Client: What surface does this antibody Fv cover on the DUF4406 domain-containing protein from Erysipelotrichales?

The target is: MKVYISQPYAFKSDEEIVKVREDIIKQLHAYLKDVEVLDSVIQKEQTFGLKQLSQSILVLSDADAIIFAPGWEKSRGCRIEHTIAEEFHIPIINLQKKD

The starting binder is: VH: EVQLVQSGAEVKKPGSSVKVSCKASGYIFDDYSMSWVRQAPGQGLEWMGEIMIARGRAYYAQKFQGRVTITADESTSTAYMELSSLRSEDTAVYYCARAERSPSRYFAYWGQGTLVTVSS VL: NFMLTQPHSVSESPGKTVTISCTRSSGSIDDENVQWYQQRPGSAPTTVIYRGSKRPSGVPDRFSGSIDSSSNSASLTISGLKTEDEADYYCQSQANISLEVVFGGGTKLTVL

Structure prediction before any mutation:
């Protein structure tokens, strides 16, 4: 199962971004044994909001499922990715509601 | 006006495969996902898997992983479910069901069902 | 994954009210993630409740759904029972992490 992580980047250090991602990966592996987490497109140079989002959408297009990090509702990029998941029926994993 | 019309009943021998078709009409085919659900005689409903039509991508119940393949042909608005290595316990009515466009899957429209009988 | 447990059968007289329970074995029941289907003999299922309490167009308002967090269960309530309500009823949810769709075992409703 290929999983895409949608997380806010605005006003966050690289260390904060990585920590949120690693926490989510740890939880996924504790619950699902055959999980590949897709590499988020984090390009620090010559990449701006819409262009960065388009590269993230290309990565998302290869996902079997998507997971949204805490605070995603306040991020424009995450809200757009959430709309894509709804419109294209990409299943949404909810780690806050355990099975 | 939404209709899901499935292929006819089949009788199969153990070890063979079956491919059931589900032709959709009355809506934009790739706006929705299509699930497959089976029901053994006198038993309950069992979800097998789903295809996201616009993505051409399917995911499956763990129980059927490796035996089931779900596909779609957008040019004919038809979904397919193929189950291989058939056993007698695979005797069931197989339904296609349109998954609605919401975060959690629910099925507003169902095909009429296809009886697959597996016997020696 | 979790299981959805329903009573095997329920019965009640025409004009009365019946409640069919659906208890989730693990994880919290979620009113946005509970559906109910009616299946008459020889027919495909039809949706009578989705997202815990919503009715599709054409389903009478005597069908209602509810959630009880304290017992981790959902309920389908049918008031003003009619003989045409005699059917099998299934609850259904989708697992939040494994993403598998889970059906309850089904309840046979008999209208005496």
């Amino acid at each position: 199962m290929k999983v895409y992580i949608s997380q806010p980047y605005a006003f966050k250090s690289d260390e904060e971004i990585v920590k949120v991602r690693e926490d989510i990966i740890k939880q996924l592996h504790a619950y699902l044994k055959d999980v590949e987490v897709l590499d988020s497109v984090i390009q620090k140079e010559q990449t701006f909001g819409l262009k960065q989002l388009s590269q993230s959408i290309l990565v998302l297009s290869d996902a079997d499922a998507i997971i949204f990090a805490p605070g995603w509702e306040k991020s424009r990029g995450c809200r757009i990715e959430h709309t894509i998941a709804e419109e294209f029926h990409i299943p949404i994993i909810n780690l806050q509601k355990k099975d | 006006e939404v209709q899901l019309v499935q292929s006819g009943a089949e009788v199969k021998k153990p070890g063979s495969s079956v491919k059931v078709s589900c032709k959709a009409s009355g809506y934009i085919f790739d706006d929705y996902s299509m699930s497959w659900v089976r029901q053994a005689p006198g038993q309950g409903l069992e979800w097998m898997g789903e295809i996201m039509i616009a993505r051409g991508r399917a995911y499956y119940a763990q129980k059927f992983q490796g035996r089931v393949t779900i596909t779609a042909d957008e040019s004919t608005s038809t979904a397919y479910m193929e189950l291989s290595s058939l056993r007698s316990e695979d005797t069931a009515v197989y339904y296609c069901a349109r998954a609605e466009r919401s975060p959690s899957r629910y099925f507003a429209y169902w095909g009429q069902g296809t009886l697959v009988t597996v016997s020696s | 994954n979790f299981m959805l447990t329903q009573p095997h059968s329920v019965s009640e007289s025409p004009g009365k009210t019946v409640t069919i329970s659906c208890t989730r074995s693990s994880g919290s029941i979620d009113d946005e993630n509970v559906q109910w289907y009616q299946q008459r003999p020889g027919s495909a299922p039809t949706t009578v409740i989705y997202r815990g309490s919503k009715r599709p167009s054409g389903v009478p308002d005597r069908f209602s759904g509810s959630i009880d967090s304290s017992s981790n269960s959902a309920s389908l309530t049918i008031s003003g029972l009619k003989t045409e309500d005699e059917a099998d009823y299934y609850c259904q949810s989708q697992a939040n992490i494994s993403l598998e769709v889970v059906f309850g075992g089904g309840t046979k409703l008999t209208v005496l």

Consultant: Mainly the C-terminal stretch and neighbouring helices and loops, where hydrophobic and charged residues mix. All structures and outcomes here are computed predictions, untested by experiment. Numbering is sequential along each chain; binder residues carry VH or VL, and the rest are the target's.

Client: In what direction, if any, would VH Tyr32Trp/Arg57Phe with VL Asn96Asp/Ile97Phe move binding?

Consultant: Upward, by prediction, making this variant the reference, the design we build on. The pose shifts. In CDR-L3, VL Phe97 keeps isoleucine's contacts with Tyr31 and Leu95, adds Gln27, Ile67 and Gln96, and takes over the backbone hydrogen bond to Asn94 from VL position 96. VH Trp32 rests against His89, and VH Phe57 trades salt bridges for packing against Met1 and Asp64. No single swap can take the credit.

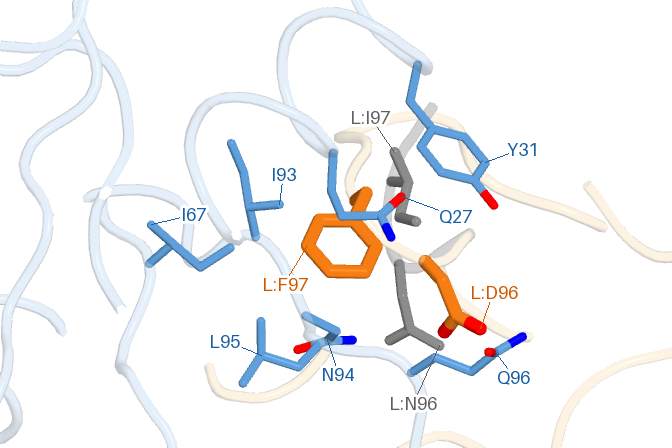
VL Asn96Asp/Ile97Phe near target Tyr31, Leu95 and Gln96, with old side chains gray, new ones orange and target residues blue. In every panel, a dashed line is a polar contact in that particular model; the text counts only contacts that most of the models share.

Client: What happens to affinity with VH Ser102Gly and VL Asp96Asn?

Consultant: Predicted affinity falls. VH Gly102, like serine, only grazes Glu86 and Ile92, while VL Asn96 gains a hydrogen bond to Gln96. Glycine may loosen CDR-H3, but the contacts don't explain the loss.

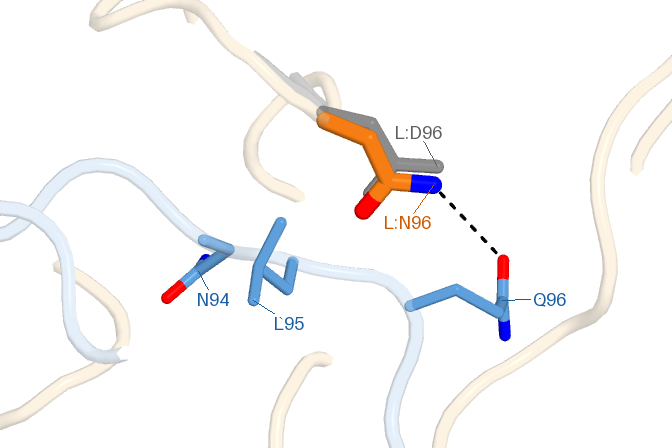
VL Asp96Asn beside target Asn94, Leu95 and Gln96.

Client: Does the Fv bind better with VH Arg55His?

Consultant: No, about the same in the predictions, so arginine stays. This CDR-H2 residue gives up a salt bridge to Asp64 but escapes the like charge of Lys2 and hydrogen-bonds to the Ser61 and Ala63 backbone, plausibly an even trade.

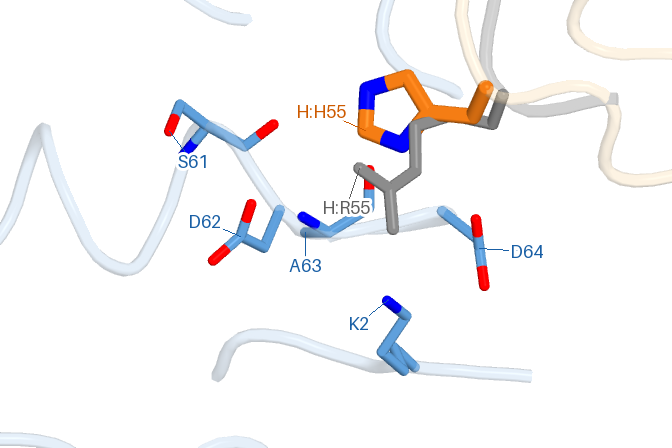
VH Arg55His among target Lys2, Ser61, Ala63 and Asp64.

Client: Could VL Gln94Thr cost the binder some grip?

Consultant: Yes, the modelled grip loosens. Glutamine hydrogen-bonds to the backbone of Ile92, and threonine is probably too short to reach it.

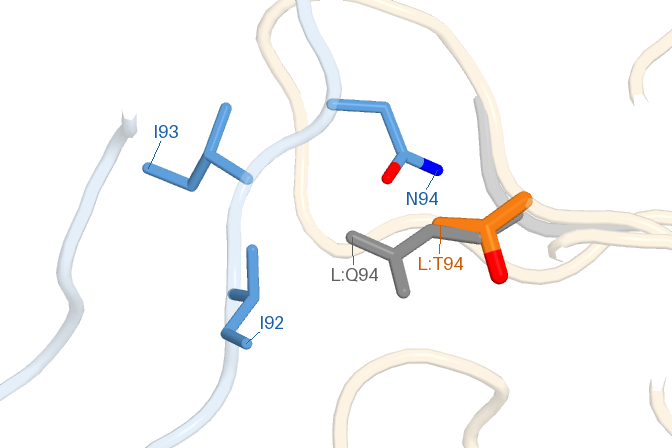
VL Gln94Thr beside target Ile92, Ile93 and Asn94.

Client: Which way would VH Ser102Arg move binding?

Consultant: Downward, as computed, although arginine packs against Ile92, which serine only brushes. With the glycine variant also losing, this spot may prefer a small polar side chain.

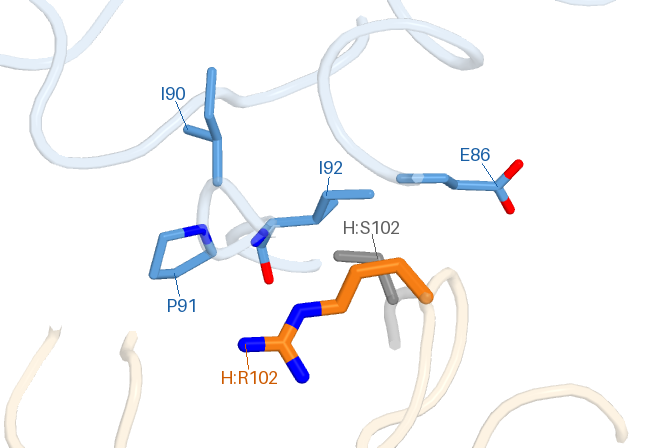
VH Ser102Arg near target Glu86 and Ile92.

Client: What happens to affinity when VH Met52Phe is introduced?

Consultant: Predicted affinity rises, and this becomes the reference. Both side chains lie against Pro91, but an aromatic face may fit the proline ring better. Nearby, VH Arg55 leaves Lys2 and Asp62 for Ile90, which could also contribute.

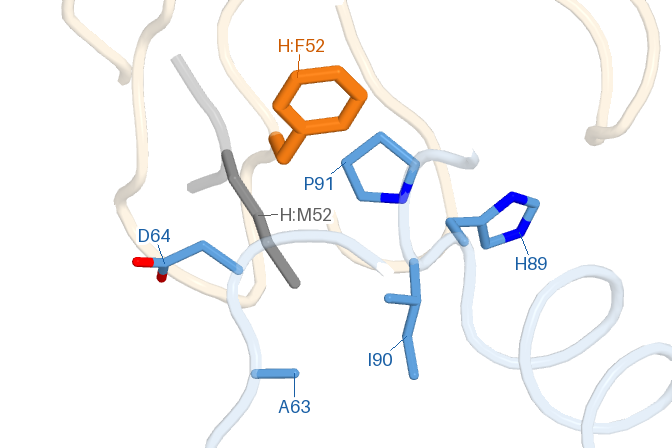
VH Met52Phe near target Ile90 and Pro91.

Client: Is binding better with VH Asp31Gln/Pro103Ser?

Consultant: Yes, it is predicted to be, and both swaps join the reference. VH Gln31 loses aspartate's backbone hydrogen bond to His89. VH Ser103 settles against Ile92, which proline hardly reaches, and VH Ser102 gains hydrogen bonds to Ala85 and Glu86. Removing proline may let CDR-H3 seat more closely, though neither swap is isolated.

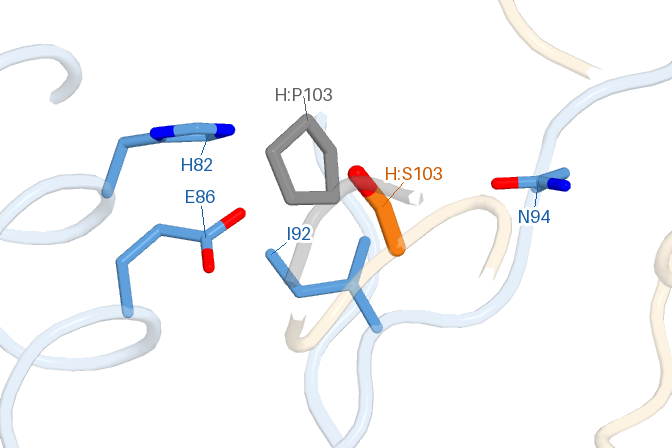
VH Pro103Ser near target His82, Glu86 and Ile92.

Client: Could VH Phe57Asn/Tyr59Val weaken the grip?

Consultant: Yes, a looser grip is expected. The two rings cover Met1, Leu32 and Asp64; their smaller replacements keep Asp64 but largely uncover the hydrophobic pair, a likely reason.

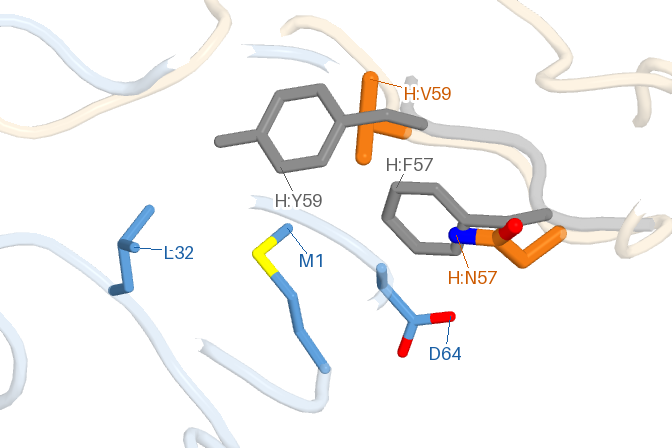
VH Phe57Asn/Tyr59Val beside target Met1, Leu32 and Asp64.

Client: In what direction would VH Ser103Trp take binding?

Consultant: Downward, by prediction. Tryptophan keeps Ile92 and adds His82 and Glu86, but VH Ser102 loses its own hold on Glu86. The bulk may disturb its neighbour.

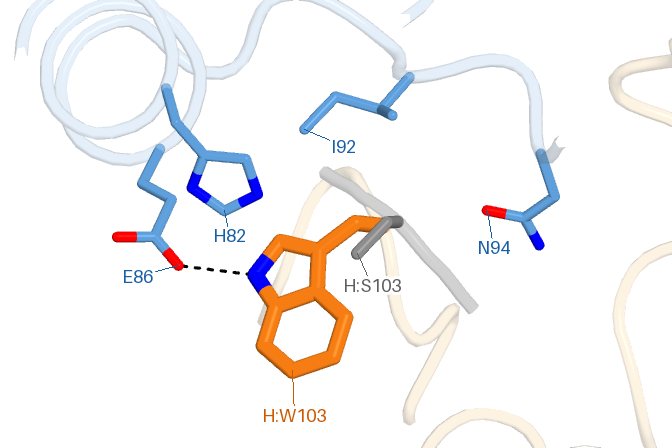
VH Ser103Trp near target His82, Glu86 and Ile92.

Client: What does VH Arg101Glu do to affinity?

Consultant: Computed affinity holds steady, and the reference stands. Either residue only skims Glu86, which may be why reversing the charge matters little, even though neighbouring residues lose some contacts.

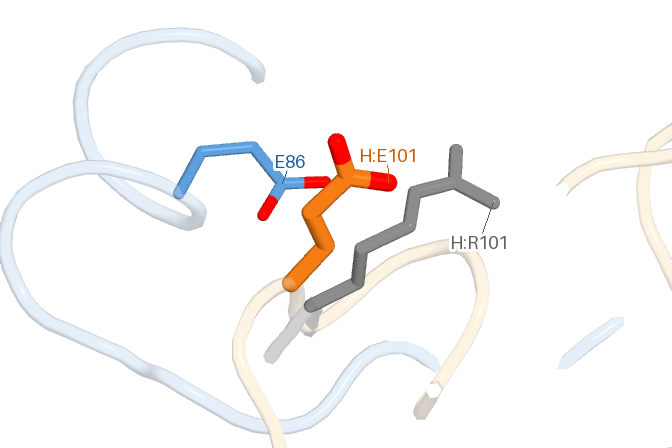
VH Arg101Glu beside target Glu86.

Client: Does it bind better with VH Gln31Asp/Phe52Thr/Ala108Gly and VL Ser98Thr?

Consultant: No, predicted binding is about the same, so none is kept. VH Thr52 still meets Pro91, VH position 31 stays marginal, and VH position 108 makes no lasting contact. VL Thr98 adds packing against Tyr31 and Leu32, which might offset losing the ring.

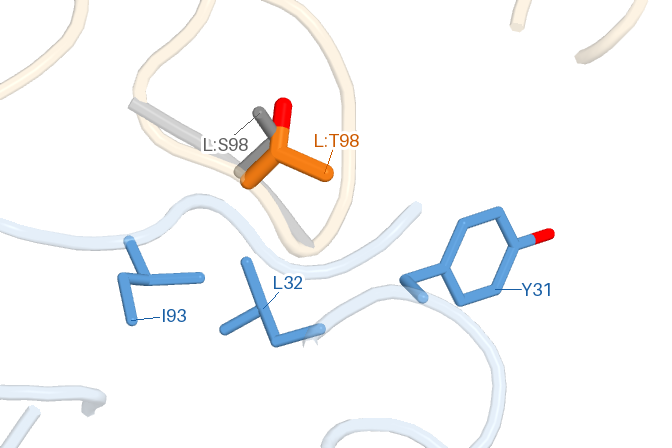
VL Ser98Thr near target Tyr31, Leu32 and Ile93.

Client: Could VL Gln94Ala/Phe97His/Ser98Val/Leu99Met cost some grip?

Consultant: Yes, the modelled grip loosens greatly. VL Ala94 cannot make glutamine's hydrogen bond to Ile92, and the more polar VL His97 bonds to Gln27 but loses Ile67. Extra packing by VL Val98 and VL Met99 apparently cannot compensate, though the blame can't be apportioned.

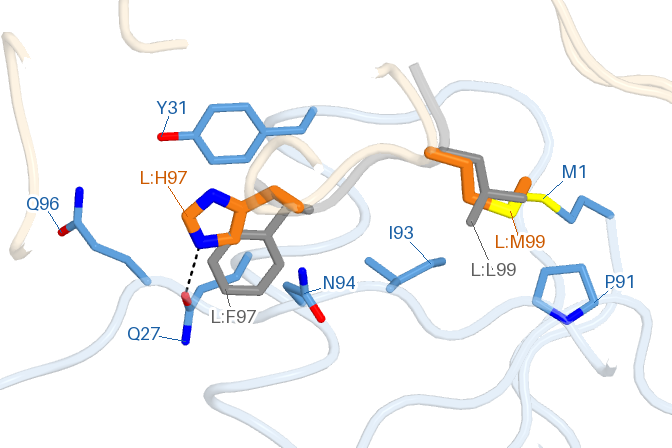
VL Phe97His/Leu99Met among target Met1, Gln27, Tyr31 and Ile93.

Client: Which way would VL Asp30Tyr/Phe97Glu move binding?

Consultant: Downward, in the predictions. In CDR-L1, VL Tyr30 exchanges the salt bridge with Lys97 for a hydrogen bond to Asn94. VL Glu97 loses Ile67 and brings charge into a largely hydrophobic patch. Either could hurt.

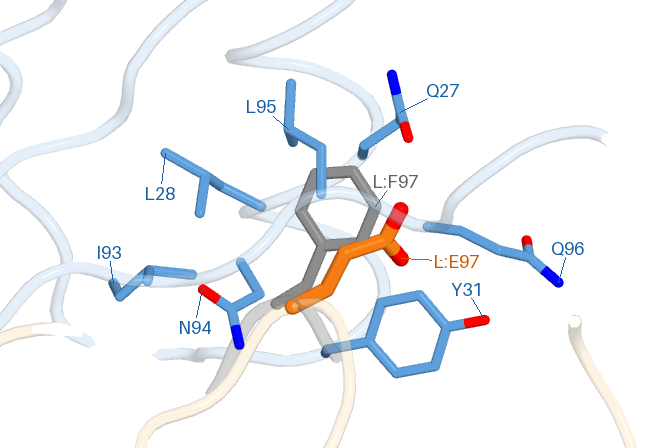
VL Phe97Glu near target Gln27, Tyr31 and Leu95.

Client: What happens to affinity with VH Trp32Tyr/Ser104Gln and VL Asn33Tyr/Leu99Tyr?

Consultant: Predicted affinity falls sharply. In the reference, VH Trp32 meets His89, VL Leu99 lies against Pro91 and Ile93, and the other two only graze Asn94. The variant has no reliably modelled placement, so contacts cannot explain the drop.

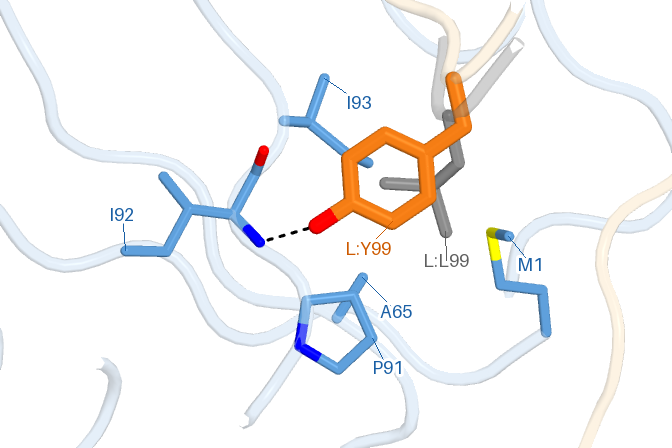
VL Leu99Tyr with target Met1, Pro91 and Ile93.

Client: Is binding better with VH Ser104Ile and VL Ser28Met/Asp30Ser/Phe97Ala?

Consultant: No, it is predicted to be far worse. VL Ala97 keeps the backbone bond to Asn94 but loses Ile67, Leu95 and Gln96. CDR-L1 gives up its salt bridge to Lys97 and hydrogen bond to Asp99, and VH Ile104 finds no stable partner. These losses probably add up.

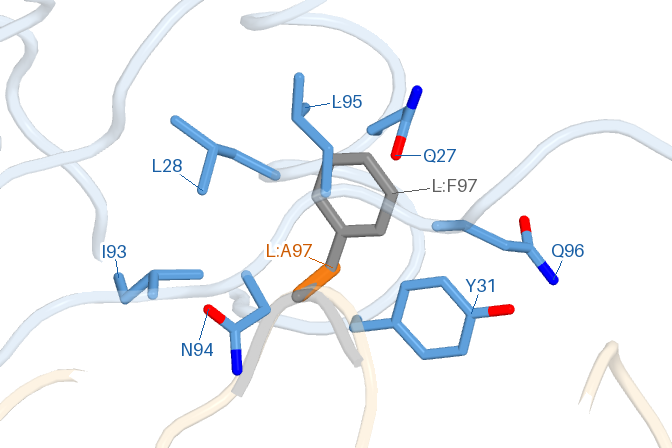
VL Phe97Ala near target Gln27, Tyr31 and Asn94.

Client: Which design comes out best overall?

Consultant: The one carrying VH Asp31Gln/Tyr32Trp/Met52Phe/Arg57Phe/Pro103Ser and VL Asn96Asp/Ile97Phe. It is predicted to bind far better than the start, with a confidently modelled interface.

Its sequence is: VH: EVQLVQSGAEVKKPGSSVKVSCKASGYIFDQWSMSWVRQAPGQGLEWMGEIFIARGFAYYAQKFQGRVTITADESTSTAYMELSSLRSEDTAVYYCARAERSSSRYFAYWGQGTLVTVSS VL: NFMLTQPHSVSESPGKTVTISCTRSSGSIDDENVQWYQQRPGSAPTTVIYRGSKRPSGVPDRFSGSIDSSSNSASLTISGLKTEDEADYYCQSQADFSLEVVFGGGTKLTVL

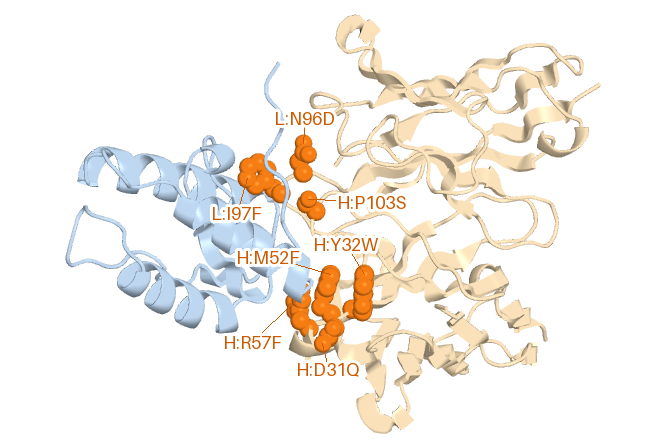
The final complex, with the target pale blue, the binder pale orange and side chains that differ from the start as orange spheres.

Client: So what does this target want from a binder?

Consultant: The predictions favor aromatic cover for its hydrophobic patches: VL Phe97 against Tyr31, Ile67 and Leu95, VH Phe57 and VH Tyr59 around Met1, and VH Phe52 on Pro91. VH Trp32 on His89 and VL Leu99 on Ile93 extend that packing. Of these, only VH Phe52 is supported by a lone swap, and threonine there is tolerated alongside other changes.

They also favor specific polar partners: VL Gln94 long enough to reach the Ile92 backbone, an acidic VL Asp30 beside Lys97, and small serines at VH positions 102 and 103 near Glu86 and Ile92. They disfavor bulk at those serines, shortening VL Gln94, and combinations that strip the rings from Met1 or make VL position 97 small or polar, even when new contacts appear elsewhere.